# Design review: a minibinder against a DUF427 domain-containing protein

The target is a DUF427 domain-containing protein from Halomonadaceae.

Target sequence: MPQAPRITLHPVSQRMQVHVDGKLLVEVIKSTQTLELRETGYPPRHYFPRKDVRMDLLNTSETTTHCPFKGHTVYFSLGERRDIAWSYEQPIEGMETIAGRVAFGGDSVKVQVLNE

Starting binder sequence: QSLAEIIEDMKKYYEKYYKKYYKKSKAEEILNDFEKEIRELEKKGEKIDEETGKELLKFVIHFYTPQ

Folding the sequences together gives this model.
């Protein structure tokens, strides 16, 4: 029997950086509460506060999807690197804390946790 | 209710709630994966009803959306 995925959101306090093709798109300090999305069978996904993301370097994509368990997904691109970031602007009930935050993924994306 | 009827009902459900979010080729992938998975469940002896079909469809769509 298929079951709804167990998705949980966890505030984490870590210094982190996200680069796309060597360009710095996100830097958060330890006092910043990044949300870590956890789902069994997947690596964790980090959702950064929008204010800490270089949104001025990103373009809104025509791509959208709809996740039955999180809500409507809008995508962002960095130049020709299409759809390397996304956001759930109006998440469904139970996922409200990810609203407006930005996550990154794809082969050109490097997410680093900095221990200092 | 037959498996074929459940599959057809779930395709209508997809059309109503999800089709607008996806290009036609992606929609075909989603529905083909859904049909493959529900037939595998039946082969394993699972009792398939409309609620099971709906939950499976959502699960398949989930794999086509980002974490």
């Amino acid at each position: 029997m298929p079951q709804a995925p167990r998705i949980t959101l966890h505030p984490v306090s870590q210094r982190m950086q996200v680069h796309v093709d060597g360009k710095l798109l996100v830097e958060v300090i330890k006092s910043t509460q990044t949300l870590e999305l956890r789902e069994t069978g997947y690596p964790p996904r980090h959702y950064f506060p929008r204010k800490d993301v270089r949104m001025d370097l990103l373009n809104t994509s025509e791509t959208t999807t709809h996740c039955p368990f999180k809500g409507h997904t809008v995508y962002f691109s960095l130049g020709e690197r299409r759809d390397i970031a996304w956001s759930y602007e109006q998440p469904i009930e139970g996922m409200e804390t990810i609203a407006g935050r930005v996550a990154f993924g794809g082969d050109s994306v490097k997410v680093q946790v900095l221990n200092e | 209710q037959s498996l074929a009827e459940i599959i057809e009902d779930m395709k209508k459900y997809y059309e109503k709630y999800y089709k607008k979010y996806y290009k036609k080729s992606k929609a075909e992938e989603i529905l083909n994966d859904f049909e493959k998975e529900i037939r595998e469940l039946e082969k394993k002896g699972e009792k398939i009803d409309e609620e099971t079909g709906k939950e499976l469809l959502k699960f398949v769509i989930h794999f086509y959306t980002p974490q």

All structures and binding outcomes here are computed predictions, not laboratory measurements.

Design 1. With K58I + Q67Y in place, predicted binding is weaker than for the starting binder, which remains the reference, the best design so far. Binder K58, in helix 3, lies against target P68 and F69. The binder's last residue, Q67, rests against target Y42 and R45 while its backbone hydrogen-bonds to target Y47. The variant cannot be placed reliably. A branched isoleucine or a bulky tyrosine may fit less well than the flexible side chain it replaces, but their effects cannot be separated.

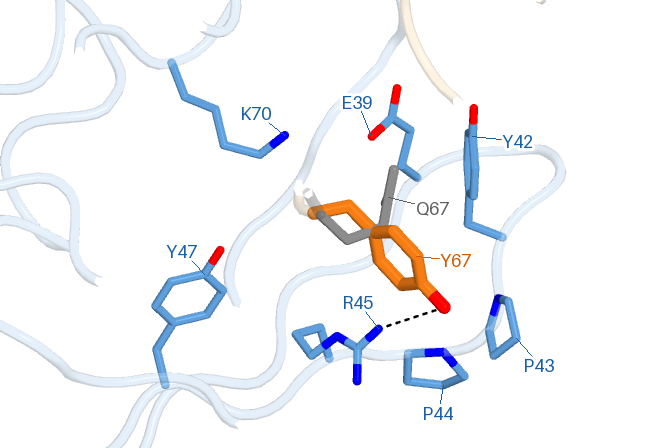
Q67Y near target Y42, R45 and Y47, with the old side chain gray, the new one orange and target residues blue. Throughout, dashed lines are the polar contacts of just the one model drawn; only those that persist from model to model count as bonds in the text.

Design 2. I'd call Y22T neutral for predicted binding, and it is not kept. In a binder loop, Y22 leans on target T65 and hydrogen-bonds to the backbone of target H66. The shorter threonine gives up both and only grazes target T64. At this stage the loss carries no evident cost, which the contacts do not explain.

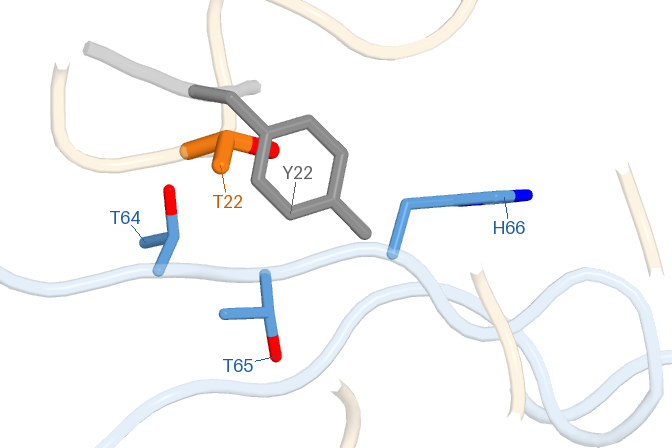
Y22T beside target T64, T65 and H66.

Design 3. With E46S, the modelled complex seems just as tightly bound, so the reference stands. The binder's loop glutamate only brushes target M1, and serine makes no lasting contact. Removing a negative charge this peripheral appears to matter little.

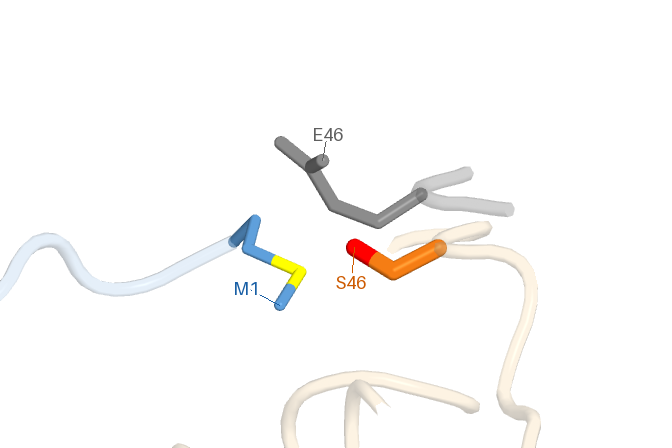
E46S shown with target M1.

Design 4. The Y64L + T65M variant's predicted grip on the target is looser than before, and both changes are dropped. Binder Y64, at the end of helix 3, skims target T65, while the binder's own T65 sits against target C67. No dependable bound arrangement emerges for the variant. Methionine may be too long for the space beside target C67, or losing the aromatic ring may unsettle the helix end.

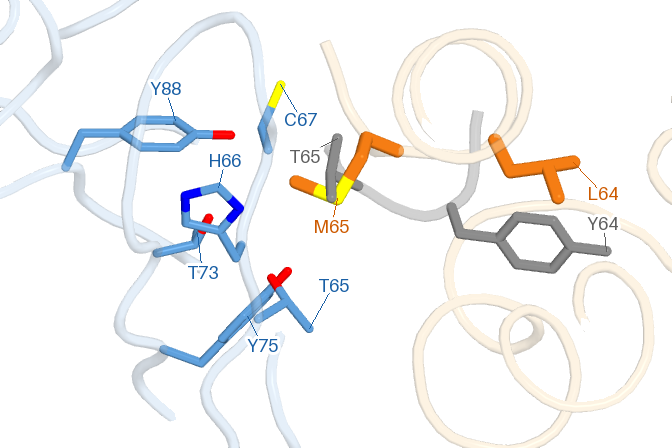
Binder changes Y64L + T65M near target T65, H66 and C67.

Design 5. The P66F form of the binder is predicted to grip the target less tightly and is set aside. Binder P66 nestles against target T73, Y75 and W86, with its backbone hydrogen-bonded to target K70 and Y88. With phenylalanine, the binder's placement becomes uncertain. Proline's compact ring suits aromatic surfaces and restricts the backbone, so I infer that this site needs its shape as well as its nonpolar character.

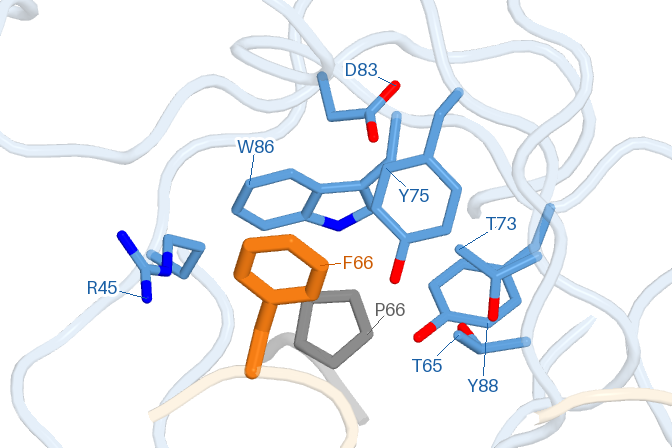
P66F among target T73, Y75, W86 and Y88.

Design 6. F59Y + T65F is expected, relative to the reference, to be detrimental to binding, and neither change is retained. Binder F59, in helix 3, lightly touches target Q3, P5 and F69, and binder T65 meets target C67. The variant gives no trustworthy pose to inspect. One change adds only a hydroxyl and the other a whole ring, so crowding at binder position 65 is plausible, though this pair does not isolate it.

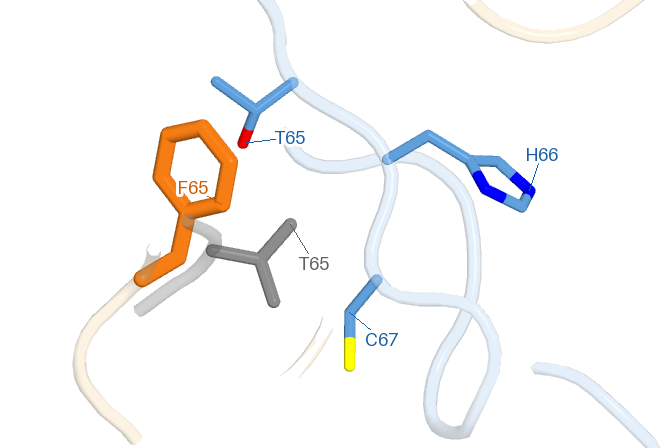
Binder change T65F beside target T65, H66 and C67.

Design 7. With Y18S in place, computed binding is about the same as for the reference, which stays. Binder Y18, in helix 1, lies across target H66 and P68, whereas serine holds no stable contact. The neighboring binder Y17 now touches target H66 and hydrogen-bonds to it, which may make up for the missing ring.

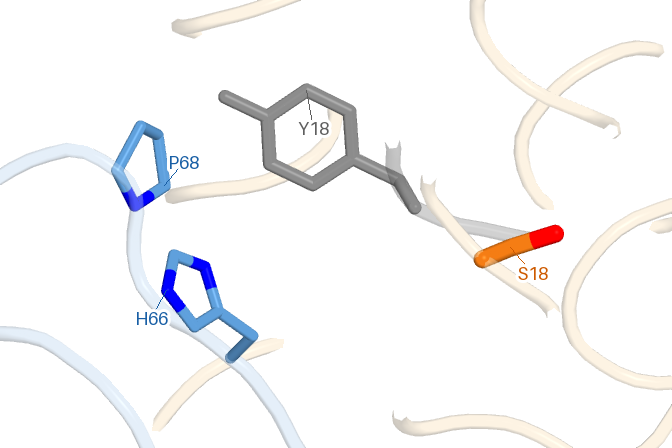
Y18S shown with target H66 and P68.

Design 8. I'd call E55Y neutral for modelled binding, and it is not carried forward. In helix 3, binder E55 only just reaches target P2, while tyrosine settles against it, as aromatic rings often do with proline. Binder Q67 also gains a hydrogen bond to the backbone of target P43. The added contacts look reasonable but bring no evident benefit.

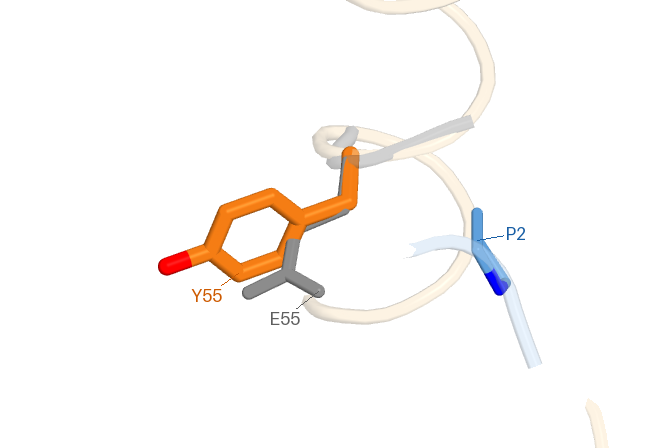
E55Y next to target P2.

Design 9. With D49T, the predicted complex seems more tightly bound, and this design becomes the reference. Neither aspartate nor threonine at this binder loop position keeps contact with the target. Elsewhere, binder L41 comes against target M1, and binder Q67 hydrogen-bonds to the backbone of target P43. That bond also appears with E55Y, so it is unlikely to explain the gain alone. Replacing a charged side chain with a neutral, branched one may adjust the loop leading into helix 3.

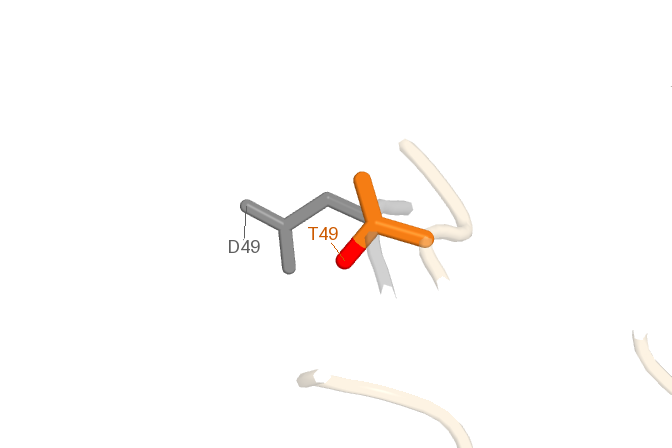
D49T, with no target residue near enough to be drawn.

Design 10. The F59W + T65S variant's computed grip is tighter than before, and both changes join D49T in the reference. Binder F59 rests on target P2, whereas tryptophan spreads along target P2, Q3, A4 and P5 and hydrogen-bonds to the backbone of that Q3. Indole offers a broader face and an NH donor, which seem suited to the target's N-terminal loop. Binder S65 keeps threonine's contact with target C67 while shedding a methyl group. The visible gains belong to tryptophan, but either change could contribute.

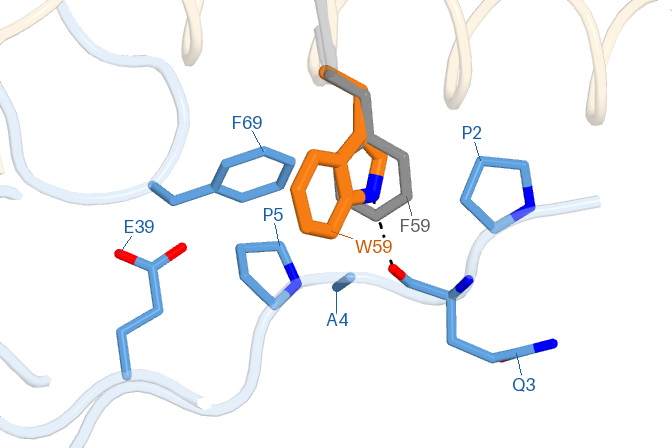
F59W alongside target P2, Q3, A4 and P5.

Design 11. The K58R + P66D form is predicted to grip the target far less tightly and is discarded. In the reference, binder K58 lies on target P68 and F69, and binder P66 fits against target T73, Y75, W86 and Y88. The variant finds no convincing position on the target. Arginine preserves lysine's charge, while aspartate brings a carboxylate to a largely aromatic site and removes proline's rigidity. I suspect P66D more, although neither change is tested alone.

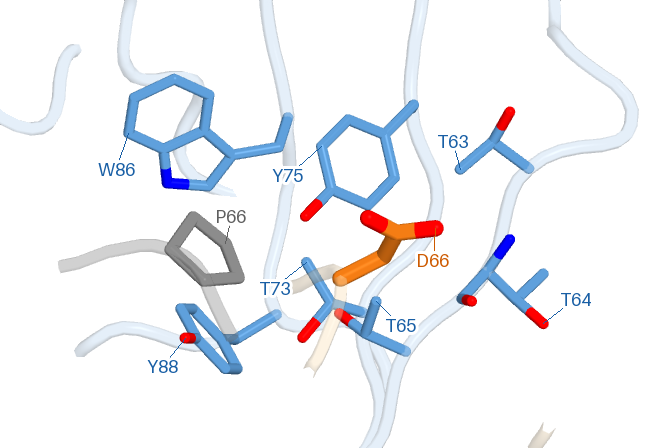
P66D, with the variant laid onto the earlier design's pose, near target T73, Y75, W86 and Y88.

Design 12. S65F is expected to be strongly detrimental to binding relative to the reference, so serine stays. Binder S65 tucks against target C67, and with phenylalanine the complex can no longer be modelled with confidence. This single change supports the suspicion from design 6: a large ring probably does not fit here, and may displace the adjoining binder P66 and Q67.

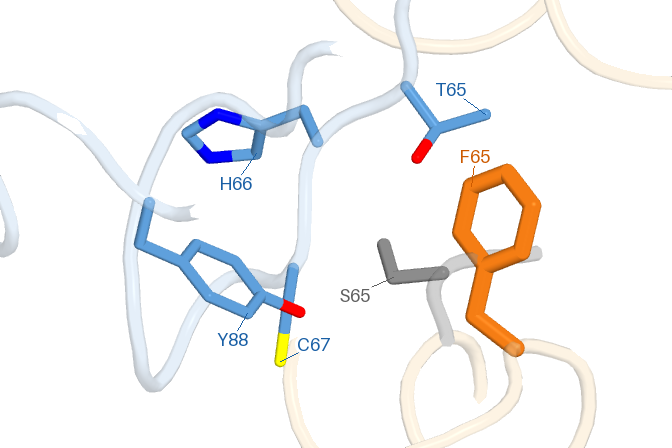
S65F near target T65, H66, C67 and Y88.

Design 13. With T52S in place, predicted binding is about the same as for the reference, which keeps threonine. Both side chains touch target M1 from binder helix 3, so threonine's extra methyl group appears dispensable.

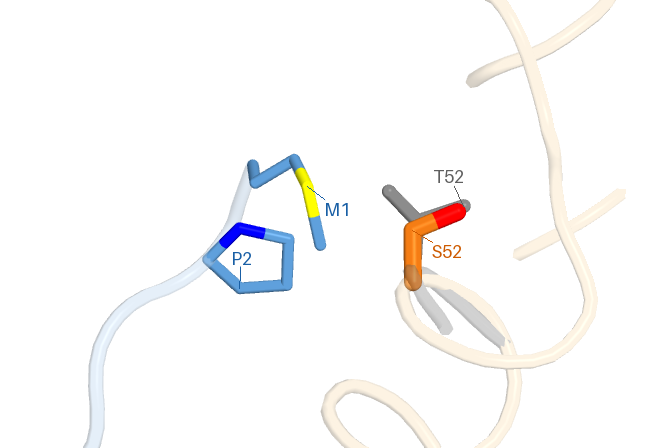
T52S beside target M1 and P2.

Design 14. I'd call Y14F a winner by a large margin for predicted binding, and it is added to the reference. Neither residue at this position in binder helix 1 has a persistent target contact. Elsewhere, binder K23 forms a salt bridge with target E62, binder E55 meets target Q3, and binder L56 meets target M1. Binder W59 gives up its contact and hydrogen bond with target Q3. Removing the hydroxyl may let the binder's helices settle together differently, but the contacts do not establish a cause.

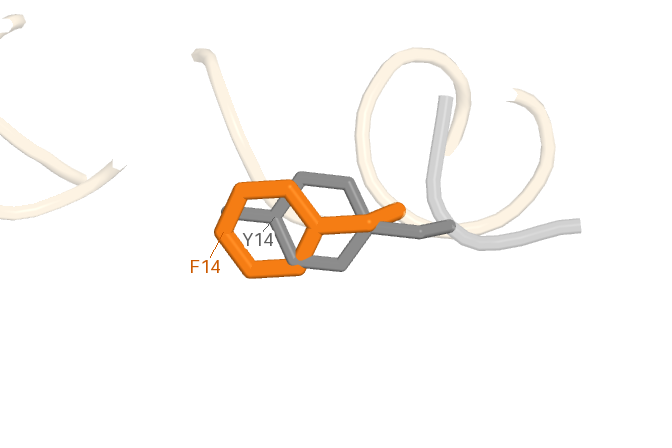
Y14F, with no target residue close enough to appear.

Design 15. With Y22S, the modelled complex seems far more loosely bound, and the change is rejected. Serine trades tyrosine's contact with target T65 and bond to the target H66 backbone for hydrogen bonds to the backbones of target E62 and T64. Binder Y18 also leaves target P68, binder Y21 leaves target H66, and the salt bridge from binder K23 to target E62 breaks. The tyrosine appears to brace this whole patch. Since the similarly small Y22T is neutral in the starting binder, that role may depend on the changes adopted since.

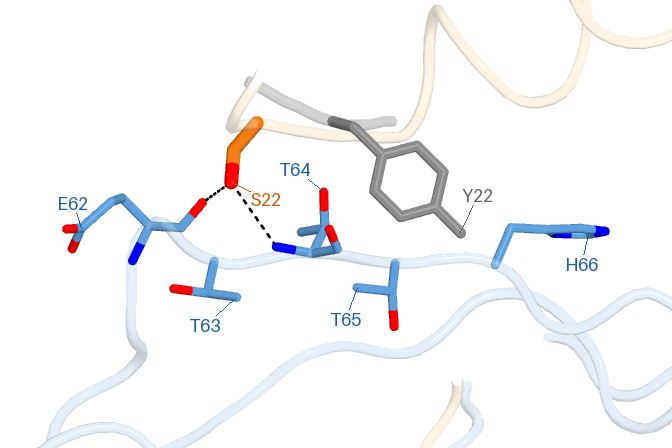
Y22S along target E62, T64, T65 and H66.

Design 16. The E55K variant's predicted grip is looser than before, so glutamate remains. Binder E55 lies against target Q3, while lysine finds no stable partner. Binder W59 loses target M1 and A4, along with its hydrogen bond to the target P2 backbone. New contacts from binder L41 and T52 to target M1, and from binder L56 to target P2, do not compensate. Uncharged tyrosine is tolerated here in design 8, so the cost may come from disturbing W59 more than from losing a negative charge.

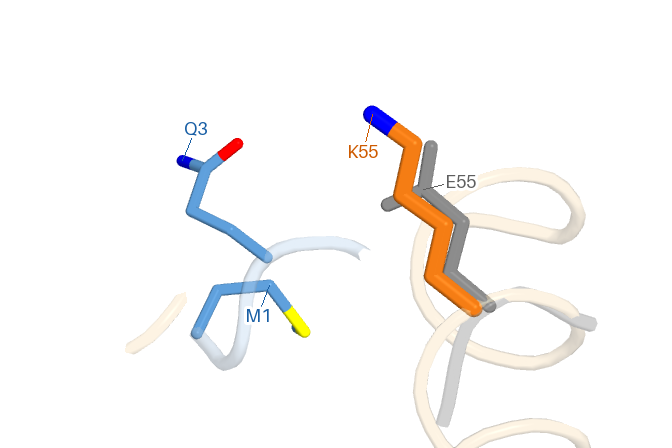
E55K shown with target M1 and Q3.

Design 17. The W59F + S65T form is computed to grip the target far less tightly, and the reference holds. This reverses design 10 with Y14F present. Binder W59 covers target M1, P2, A4 and P5, but phenylalanine reaches only P2 and cannot hydrogen-bond to its backbone. Binder E55 and L56 also lose target Q3 and M1, respectively. The restored threonine touches target T65 as well as C67, and binder L41 regains target M1. The result supports the W59 and S65 pair again without dividing the credit.

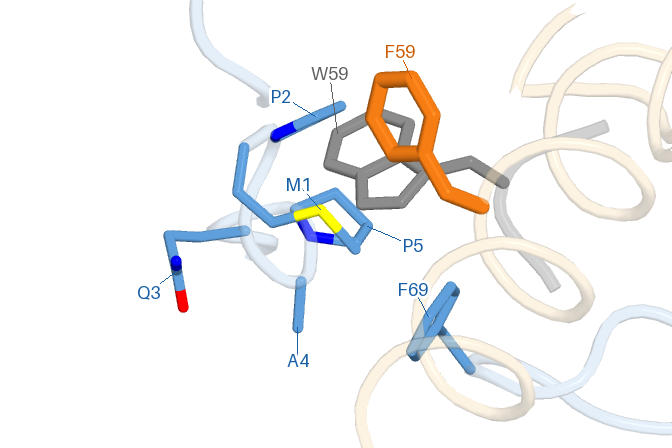
W59F alongside target M1, P2, A4 and P5.

Design 18. Y22F is predicted to be detrimental to binding relative to the reference and is not adopted. Phenylalanine still rests on target T65 but lacks the hydroxyl that bonds to the target H66 backbone. Binder S65 picks up a hydrogen bond to that backbone, while binder K23 loses its salt bridge with target E62. The setback is smaller than with Y22S, suggesting that both ring and hydroxyl contribute in this reference.

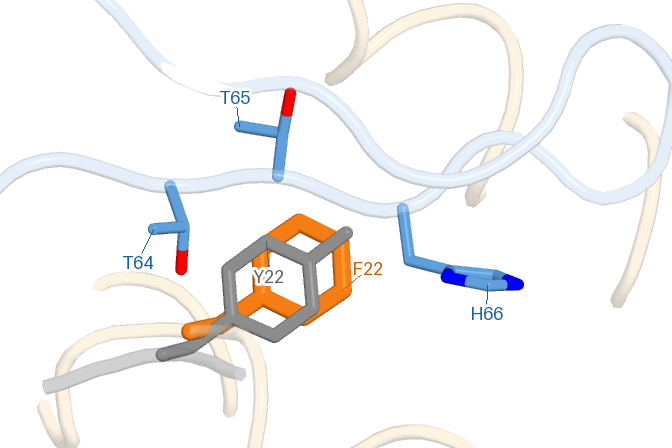
Y22F beside target T64, T65 and H66.

Design 19. With S65L in place, predicted binding is far weaker than for the reference, which is retained. Leucine touches target T65 as well as C67, and contacts shift across the interface. Binder Y21 exchanges its backbone hydrogen bond to target T64 for contact with target T65. Binder E55 loses target Q3 and binder W59 loses target M1, although binder T52 reaches that methionine and W59 bonds to the target Q3 backbone. As with phenylalanine, I infer that extra bulk keeps the binder from seating as it does with serine.

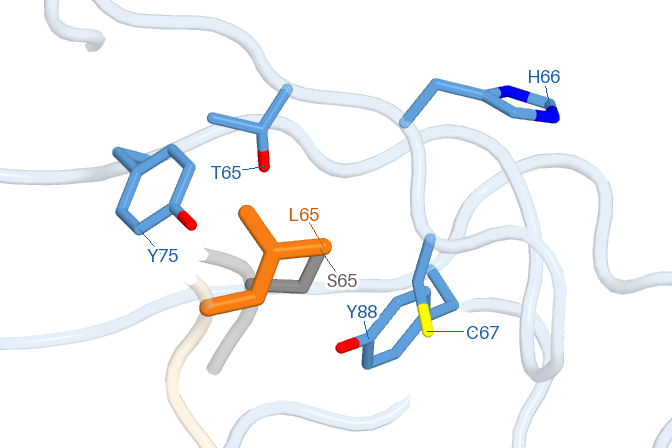
S65L near target T65, H66 and C67.

The best design overall is design 14, carrying Y14F + D49T + F59W + T65S. It is predicted to bind far better than the starting binder, and its interface is modelled with confidence.

Final binder sequence: QSLAEIIEDMKKYFEKYYKKYYKKSKAEEILNDFEKEIRELEKKGEKITEETGKELLKWVIHFYSPQ

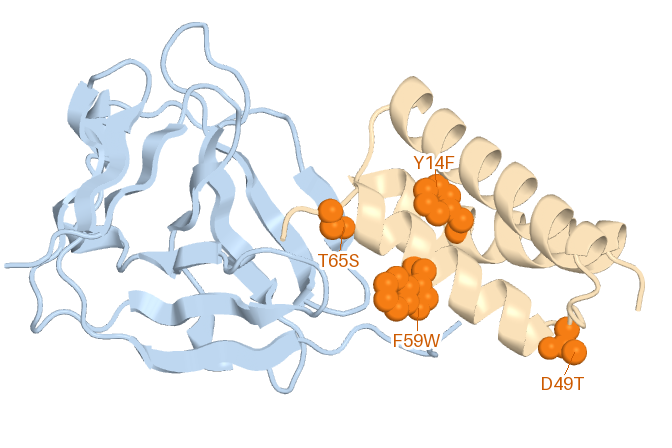
The whole final complex, with the target pale blue, the binder pale orange and side chains that differ from the start as orange spheres.

The predictions favor a compact, closely fitted binder tail. Position 65 does best as a small serine against target C67, and position 66 as a proline against target T73, Y75, W86 and Y88, its backbone bonded to target K70 and Y88. Binder Q67 extends to target L37, Y42 and R45. In helix 3, they favor a broad, hydrogen-bonding tryptophan at 59 along the target's N-terminus, though it is only tested together with S65. Binder K58, I61 and H62 cover the surface around target P68 and F69, with H62 bonding to target E39 and K70, but none is varied alone.

On the other side of the interface, the predictions for the final design favor tyrosine at binder position 22, with its ring on target T65 and its hydroxyl at the target H66 backbone. It is flanked by aromatic binder Y18 and Y21 and by the positive K23 opposite target E62. Away from the interface, they favor binder F14 and T49. They argue against bulky side chains at binder position 65, replacing P66, lysine at 55, and trimming Y22 once the other changes are in place.